Binder mutations at a helical surface of Abl-interactor 2b

The binder covers a long, mostly helical surface of Abl-interactor 2b, where leucine, isoleucine and valine side chains are interspersed with charged and polar ones. It is a 75-residue minibinder that meets this surface with two helices and the loop between them. All structures here are computed, and every verdict on binding is a prediction from scoring the modeled interface, with nothing measured.

Target sequence: MAELQMLLEEEIPAGRGALLDSHANLERVAEYCESNYIQSPDKHRALEETKNYTTQSLASVAYLINTLANNVLQMLDIQAVPRAVLHPSTLLLFLRLTSETHFYSVNMSSVF

Starting binder sequence: NDDLPDEFLTPAQRIRKAVNQAIDDVQGLIDPIEKIIARNEELDEGGNEQPAEIIALYENARDGLKQAKSDLEAA

Predicted complex (target, then binder):
Amino acid sequence: MAELQMLLEEEIPAGRGALLDSHANLERVAEYCESNYIQSPDKHRALEETKNYTTQSLASVAYLINTLANNVLQMLDIQAVPRAVLHPSTLLLFLRLTSETHFYSVNMSSVF
Amino acid sequence: NDDLPDEFLTPAQRIRKAVNQAIDDVQGLIDPIEKIIARNEELDEGGNEQPAEIIALYENARDGLKQAKSDLEAA
């Protein structure tokens, strides 16, 4: 019961708050990258910057969704509710987004 | 639709509420991504191209999030 209370009252609400922040960041990054690309005299450099920021923002979203999905699975397991097959789909999203740019995984700590 | 504080909910009701909130949160991320995709496709048609590579990144995220939402709905 203390484990379920921790999930419902602390871990899941914290994860939802982080997702809300990542949503706002995703929109800001998209707006910045669009303006920067359109206005840039060096489209190659602007494209690489857009790719970097876009990948970082999407990887953050994927990580947070994976964390939320794992918390939901843990909650369902505590209550002996039959689990949906959540982790394969969520893990695939995370792996696709994070494995596309190994340079960005090195730089993620400087963004966060 | 529950107007009561969580402390008055049964464990099953709190779990269903938490699952429904997760579904809403995932949809809340899908919608802006679809708008970003549409905006980039509009710019591409208007000669203000962002390369297909950037659109594909957002499309992959959208597709993964839609699958995650479907999995949550099946729970």

Each design makes one mutation in the template, the best binder so far, and is compared with it. The starting binder is the first template.

Ala22→Ile enlarges a helix 1 residue that rests against target Leu68. The design is favored by the calculation and becomes the template. Ile22 keeps that contact and also reaches target Ile12 and Arg16, while binder Val19 meets target Val72. Some contacts elsewhere on helix 1 are lost, but the branched side chain probably compensates by filling space that alanine leaves open.

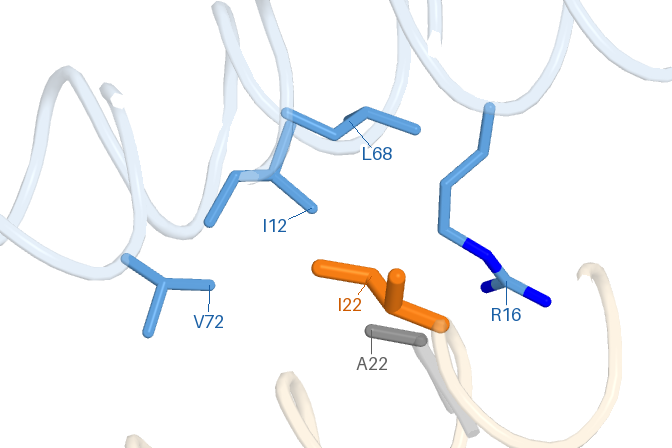
Ala22→Ile, with the old side chain in gray, the new one in orange, and target Ile12, Arg16, Leu68 and Val72 in blue. Only one of the repeated predictions is pictured each time, with dashes for its possible hydrogen bonds; the text counts only contacts that most of the models share.

Ala74→Tyr puts an aromatic ring at the end of helix 2, where alanine has no lasting contact with the target. The score is essentially unchanged, and the template stays. Tyr74 only grazes target Val85, so it probably buries little surface.

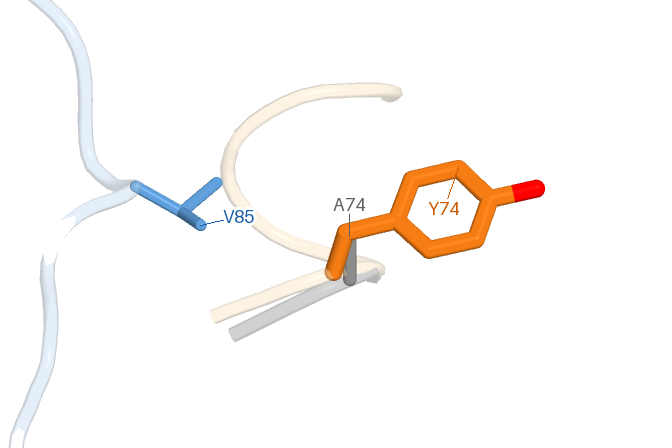
Ala74→Tyr, shown with target Val85.

In helix 2, Leu57→Asn makes a polar residue of one that lies against target Thr54. The result is a predicted loss, and leucine is retained. Asn57 makes only marginal contact with target Thr55 and Leu58, and binder Ile54 parts from target Leu47. The amide appears to be a poor substitute for leucine's nonpolar shape.

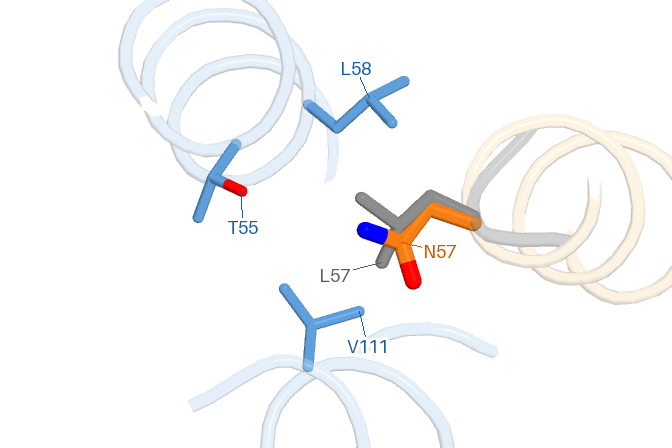
Leu57→Asn, with the old binder overlaid on the new pose and target Thr55, Leu58 and Val111 drawn.

Leu29→Phe alters a residue in the middle of helix 1 that sits among target Leu19, His23 and Val61. This design is strongly disfavored by the calculation and is dropped. Phe29 keeps those neighbors and adds target Ser22 and Leu26, but binder Ile22 loses target Arg16 and binder Pro32 loses target Glu27. The ring may be too bulky for the site, gaining neighbors while disturbing the fit of the helix on either side.

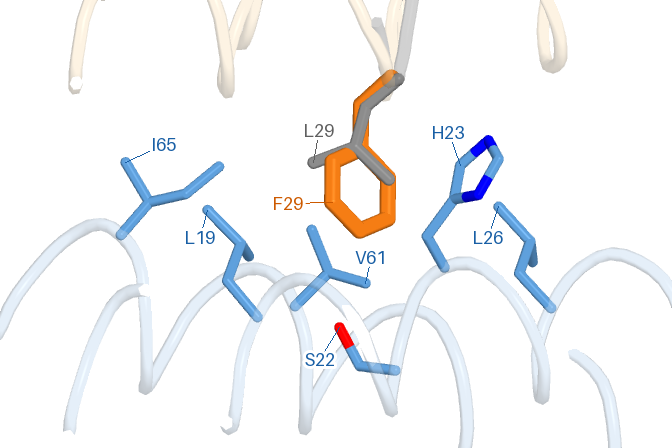
Leu29→Phe among target Leu19, Ser22, His23, Leu26, Val61 and Ile65.

Near the end of helix 1, Leu43→Pro replaces a side chain that touches target Glu34. The calculation shows no clear preference, so the template stands. Pro43 makes no persistent contact, but binder Asn40 and Gln50 now reach target Glu34, the former with a hydrogen bond. These contacts may offset the missing one, and proline may do little harm this late in the helix.

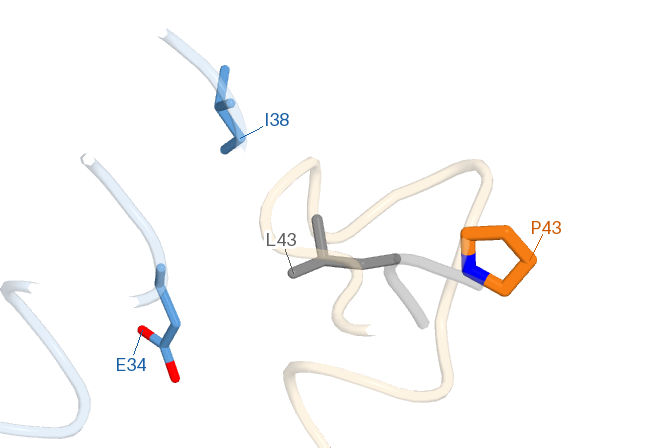
Leu43→Pro, shown with target Glu34 and Ile38.

Gln50→Glu adds a negative charge to a loop residue that leans on target Tyr37. The design scores level with the template and is not kept. Glu50 only brushes target Leu47. Binder Glu49 loses its backbone hydrogen bond to target Tyr37, and binder Ile54 loses target Leu47. The contacts do not explain why this costs so little.

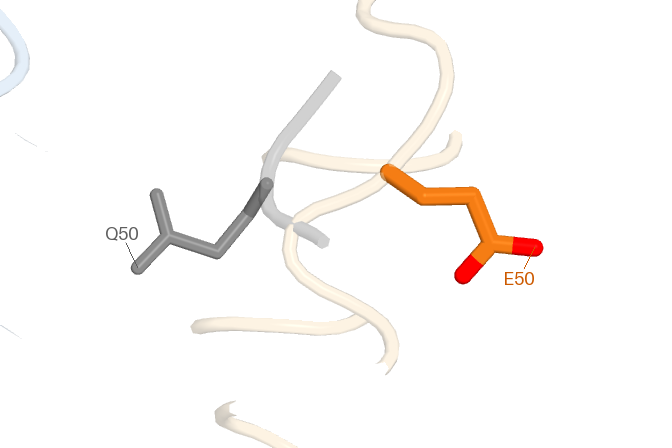
Gln50→Glu, with the old binder overlaid on the new pose.

Leu57→Trp places a large aromatic group where helix 2 meets target Thr54. It is inferior by the score, and the template is unchanged. Trp57 lies against target Lys51 as well as Thr54, so lost contact is not the explanation. Since asparagine is also disfavored, the site seems to prefer both the moderate size and the aliphatic character of leucine.

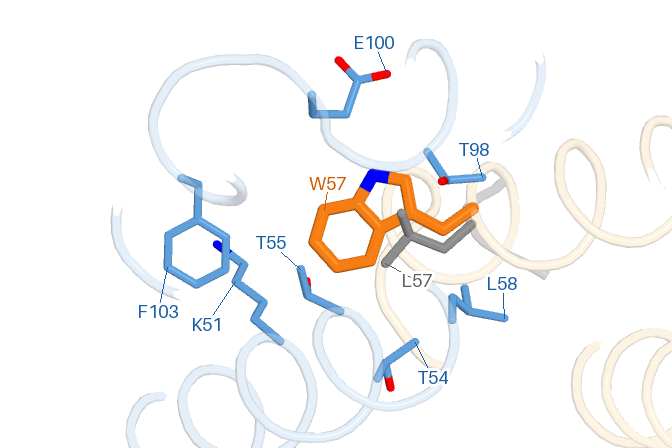
Leu57→Trp, with target residues including Lys51, Thr54, Thr55 and Leu58.

Ala75→Ile changes the binder's C-terminal residue, which has no stable partner on the target. The mutation brings a predicted gain and joins Ile22 in the template. Ile75 settles against target Leu76 and Leu86, although binder Ile22 loses target Ile12. Covering these leucines plausibly gives the end of the chain a hydrophobic anchor.

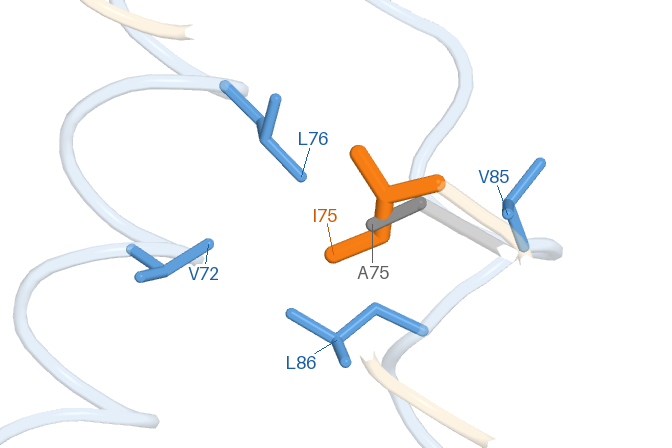
Ala75→Ile, shown with target Val72, Leu76, Val85 and Leu86.

Ile36→Leu moves the branch point of a helix 1 side chain that contacts target Ala30. Neither gain nor loss is predicted, and isoleucine stays. Leu36 covers the same alanine, while binder Pro32 loses target Glu27. Either aliphatic shape apparently serves here.

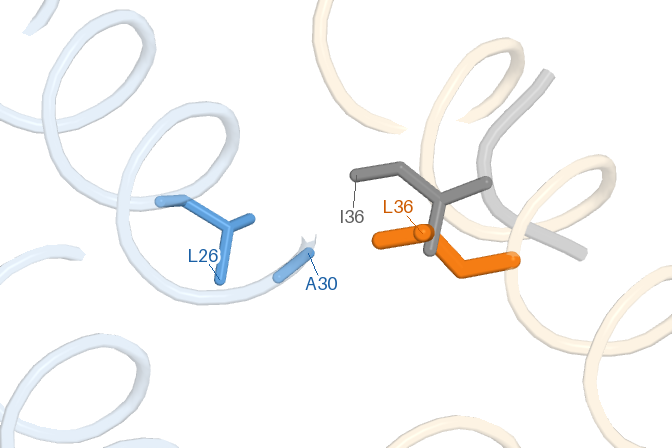
Ile36→Leu beside target Leu26 and Ala30.

One turn earlier, Ile33→Ser substitutes a small polar residue for one that presses on target Leu26. The calculation disfavors the design, and it is set aside. Ser33 scarcely reaches that leucine. The lost hydrophobic packing probably outweighs the contacts gained between binder Leu43 and target Ile38 and between binder Gln50 and target Tyr37.

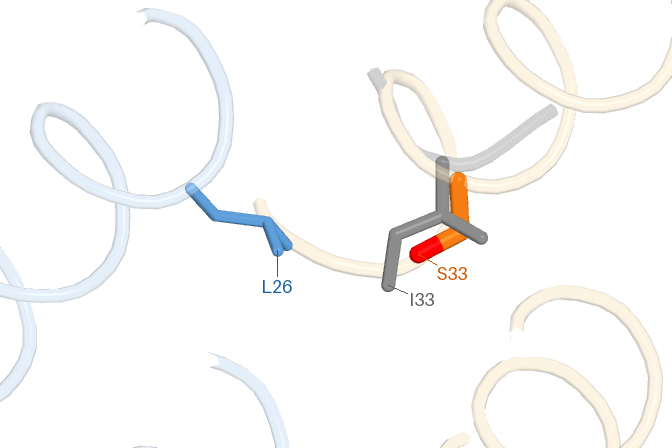
Ile33→Ser, shown with target Leu26.

In the loop, Asn48→Val gives a nonpolar side chain to a position that touches target Ile38. The score hardly moves, and the template keeps asparagine. Val48 makes only glancing contact with that isoleucine, which suggests that its added hydrophobicity goes unused.

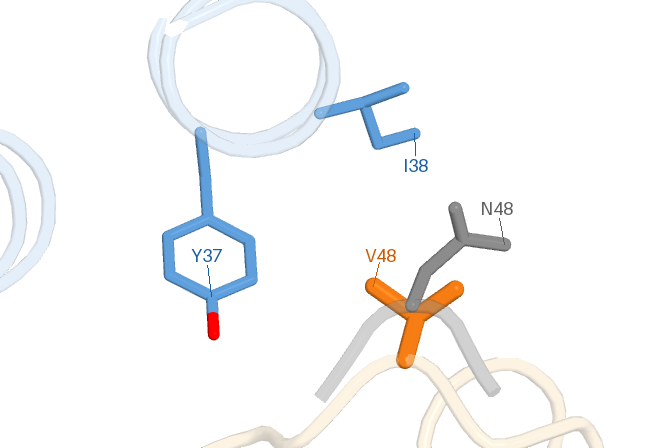
Asn48→Val near target Tyr37 and Ile38.

Tyr58→Gln removes a helix 2 ring that lies on target Thr54 and Leu58. A large predicted loss follows, and tyrosine is retained. Gln58 has no sustained contact with the target. Binder Ile54 also loses target Leu47 and Thr50, and binder Leu43 loses target Glu34, despite some new contacts in the middle of helix 1. The ring likely both fills its own site and helps seat the surrounding part of the binder.

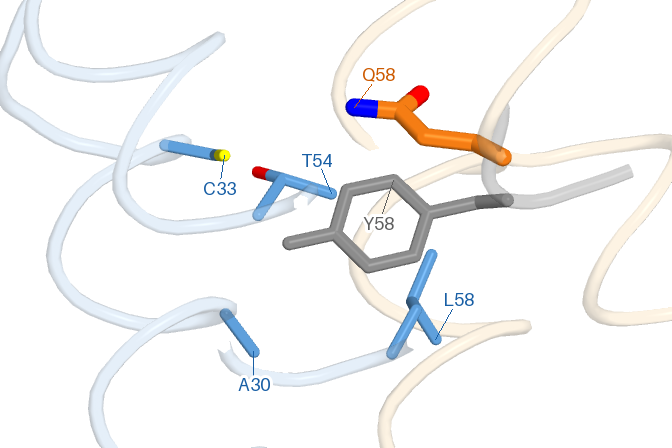
Tyr58→Gln, shown with target Ala30, Cys33, Thr54 and Leu58.

Pro32→Leu replaces a proline within helix 1 that contacts target His23 and Glu27. The design is superior by the score and becomes the template. Leu32 keeps those contacts and adds target Leu26. Binder Gly28 gains a backbone hydrogen bond to target His23, binder Lys35 a salt bridge to target Glu27, and binder Gln50 a hydrogen bond to the backbone of target Cys33. Leucine offers more nonpolar surface and restores the backbone NH that proline lacks, so better packing and a more regular helix may both contribute.

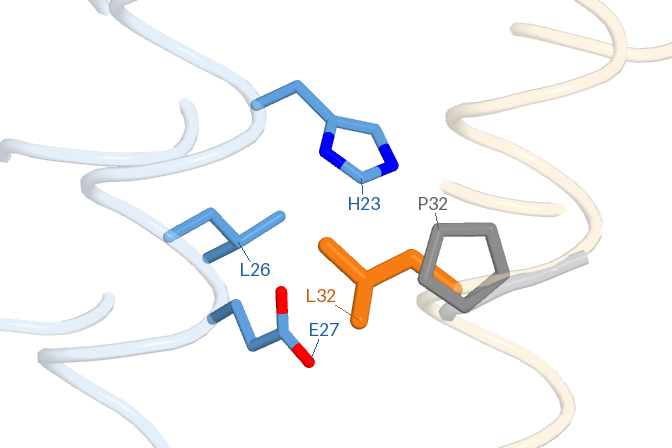
Pro32→Leu beside target His23, Leu26 and Glu27.

Asn48→Asp introduces a charge at the loop's contact with target Ile38. The calculation rates it about equal to the template, which stands. Aspartate, similar in shape to asparagine, preserves the contact. Together with the valine result, this suggests little chemical preference at the position.

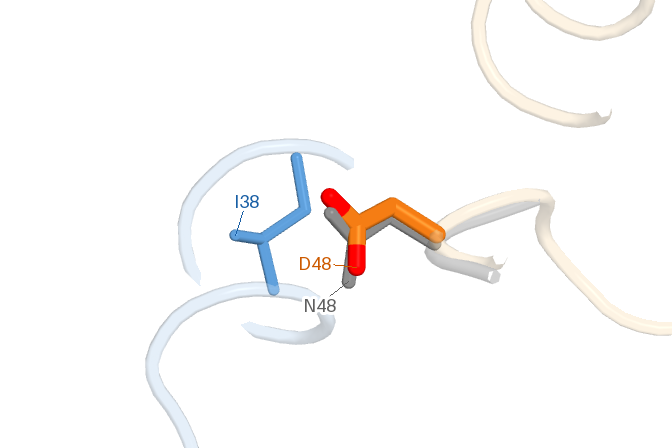
Asn48→Asp, shown with target Ile38.

Ala74→Ile adds a branched side chain at the end of helix 2, where alanine does not consistently reach the target. The outcome is neutral, and alanine remains. Ile74 just skims target Val85, and binder Asp71 loses its packing against target Leu86. As with tyrosine, the position seems poorly placed to bury a larger group.

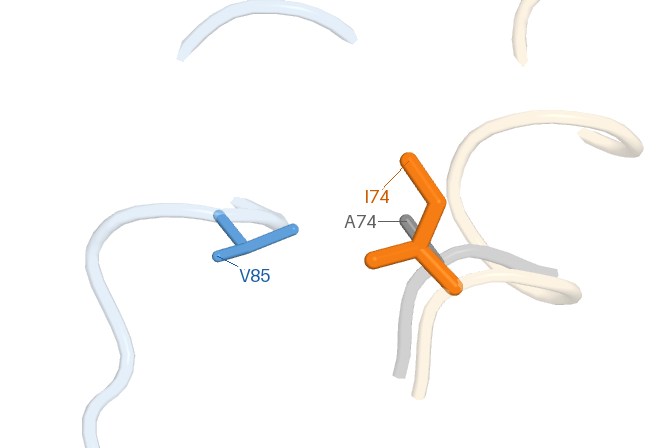
Ala74→Ile near target Val85.

Early in helix 1, Arg14→Tyr replaces a residue that touches target Leu8 and forms a salt bridge with target Glu9. The score is much the same, so the mutation is not adopted. Tyr14 keeps the leucine contact without the salt bridge, while binder Leu43 gains target Ile38 and binder Asp71 loses target Leu86. The ion pair may be worth little, as is common where water competes for the charges.

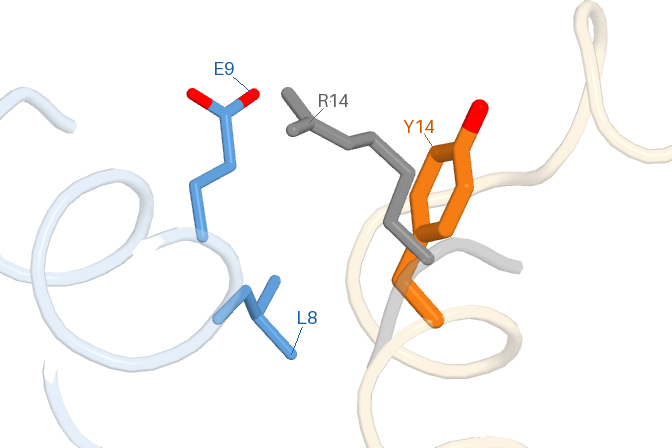
Arg14→Tyr, shown with target Leu8 and Glu9.

Glu49→Lys reverses the charge of a loop residue in faint contact with target Tyr37. No appreciable change is predicted, and the template is kept. Lys49 is just as peripheral, and binder Asp71 again loses target Leu86. Charge probably matters little because neither side chain has a close partner on the target.

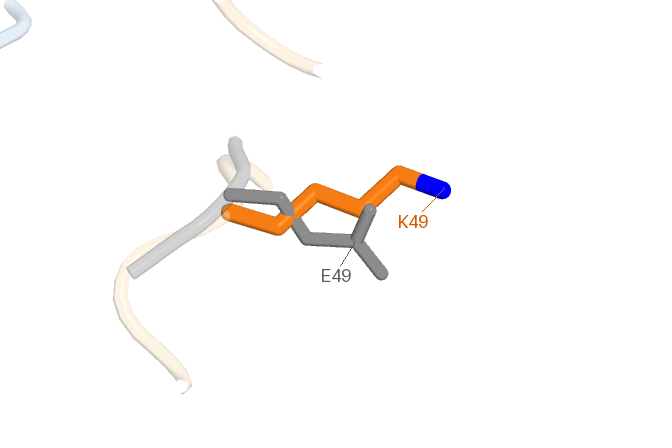
Glu49→Lys in the binder's loop.

The best design overall combines Ala22→Ile, Pro32→Leu and Ala75→Ile. It is far superior to the starting binder by the score, and its interface is predicted with confidence.

Final binder sequence: NDDLPDEFLTPAQRIRKAVNQIIDDVQGLIDLIEKIIARNEELDEGGNEQPAEIIALYENARDGLKQAKSDLEAI

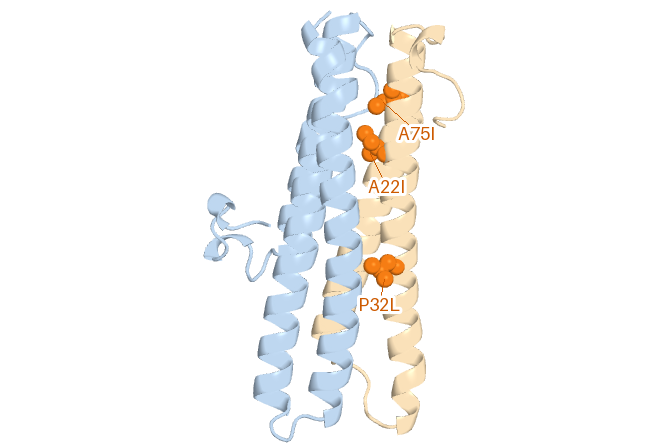
The whole final complex, with the target in pale blue, the binder in pale orange and the side chains that differ from the start as orange spheres.

Against this target, the predictions favor medium-sized aliphatic side chains spread along the binder. Ile22 lies by target Arg16 and Leu68, Leu29 by target Leu19, His23 and Val61, Leu32 and Ile33 around target Leu26, and Ile75 on target Leu76 and Leu86. On helix 2, they favor Leu57 and the aromatic Tyr58 over the patch formed by target Thr54 and Leu58. Modeled salt bridges to target Arg16, Glu27, Glu34 and Lys51 accompany this packing, though no design isolates their value. Binder positions 14, 36, 43, 48, 49, 50 and 74 accept the substitutions tried without predicted benefit. The calculation argues against small or polar replacements at 33, 57 and 58, bulky rings at 29 and 57, and proline at 32.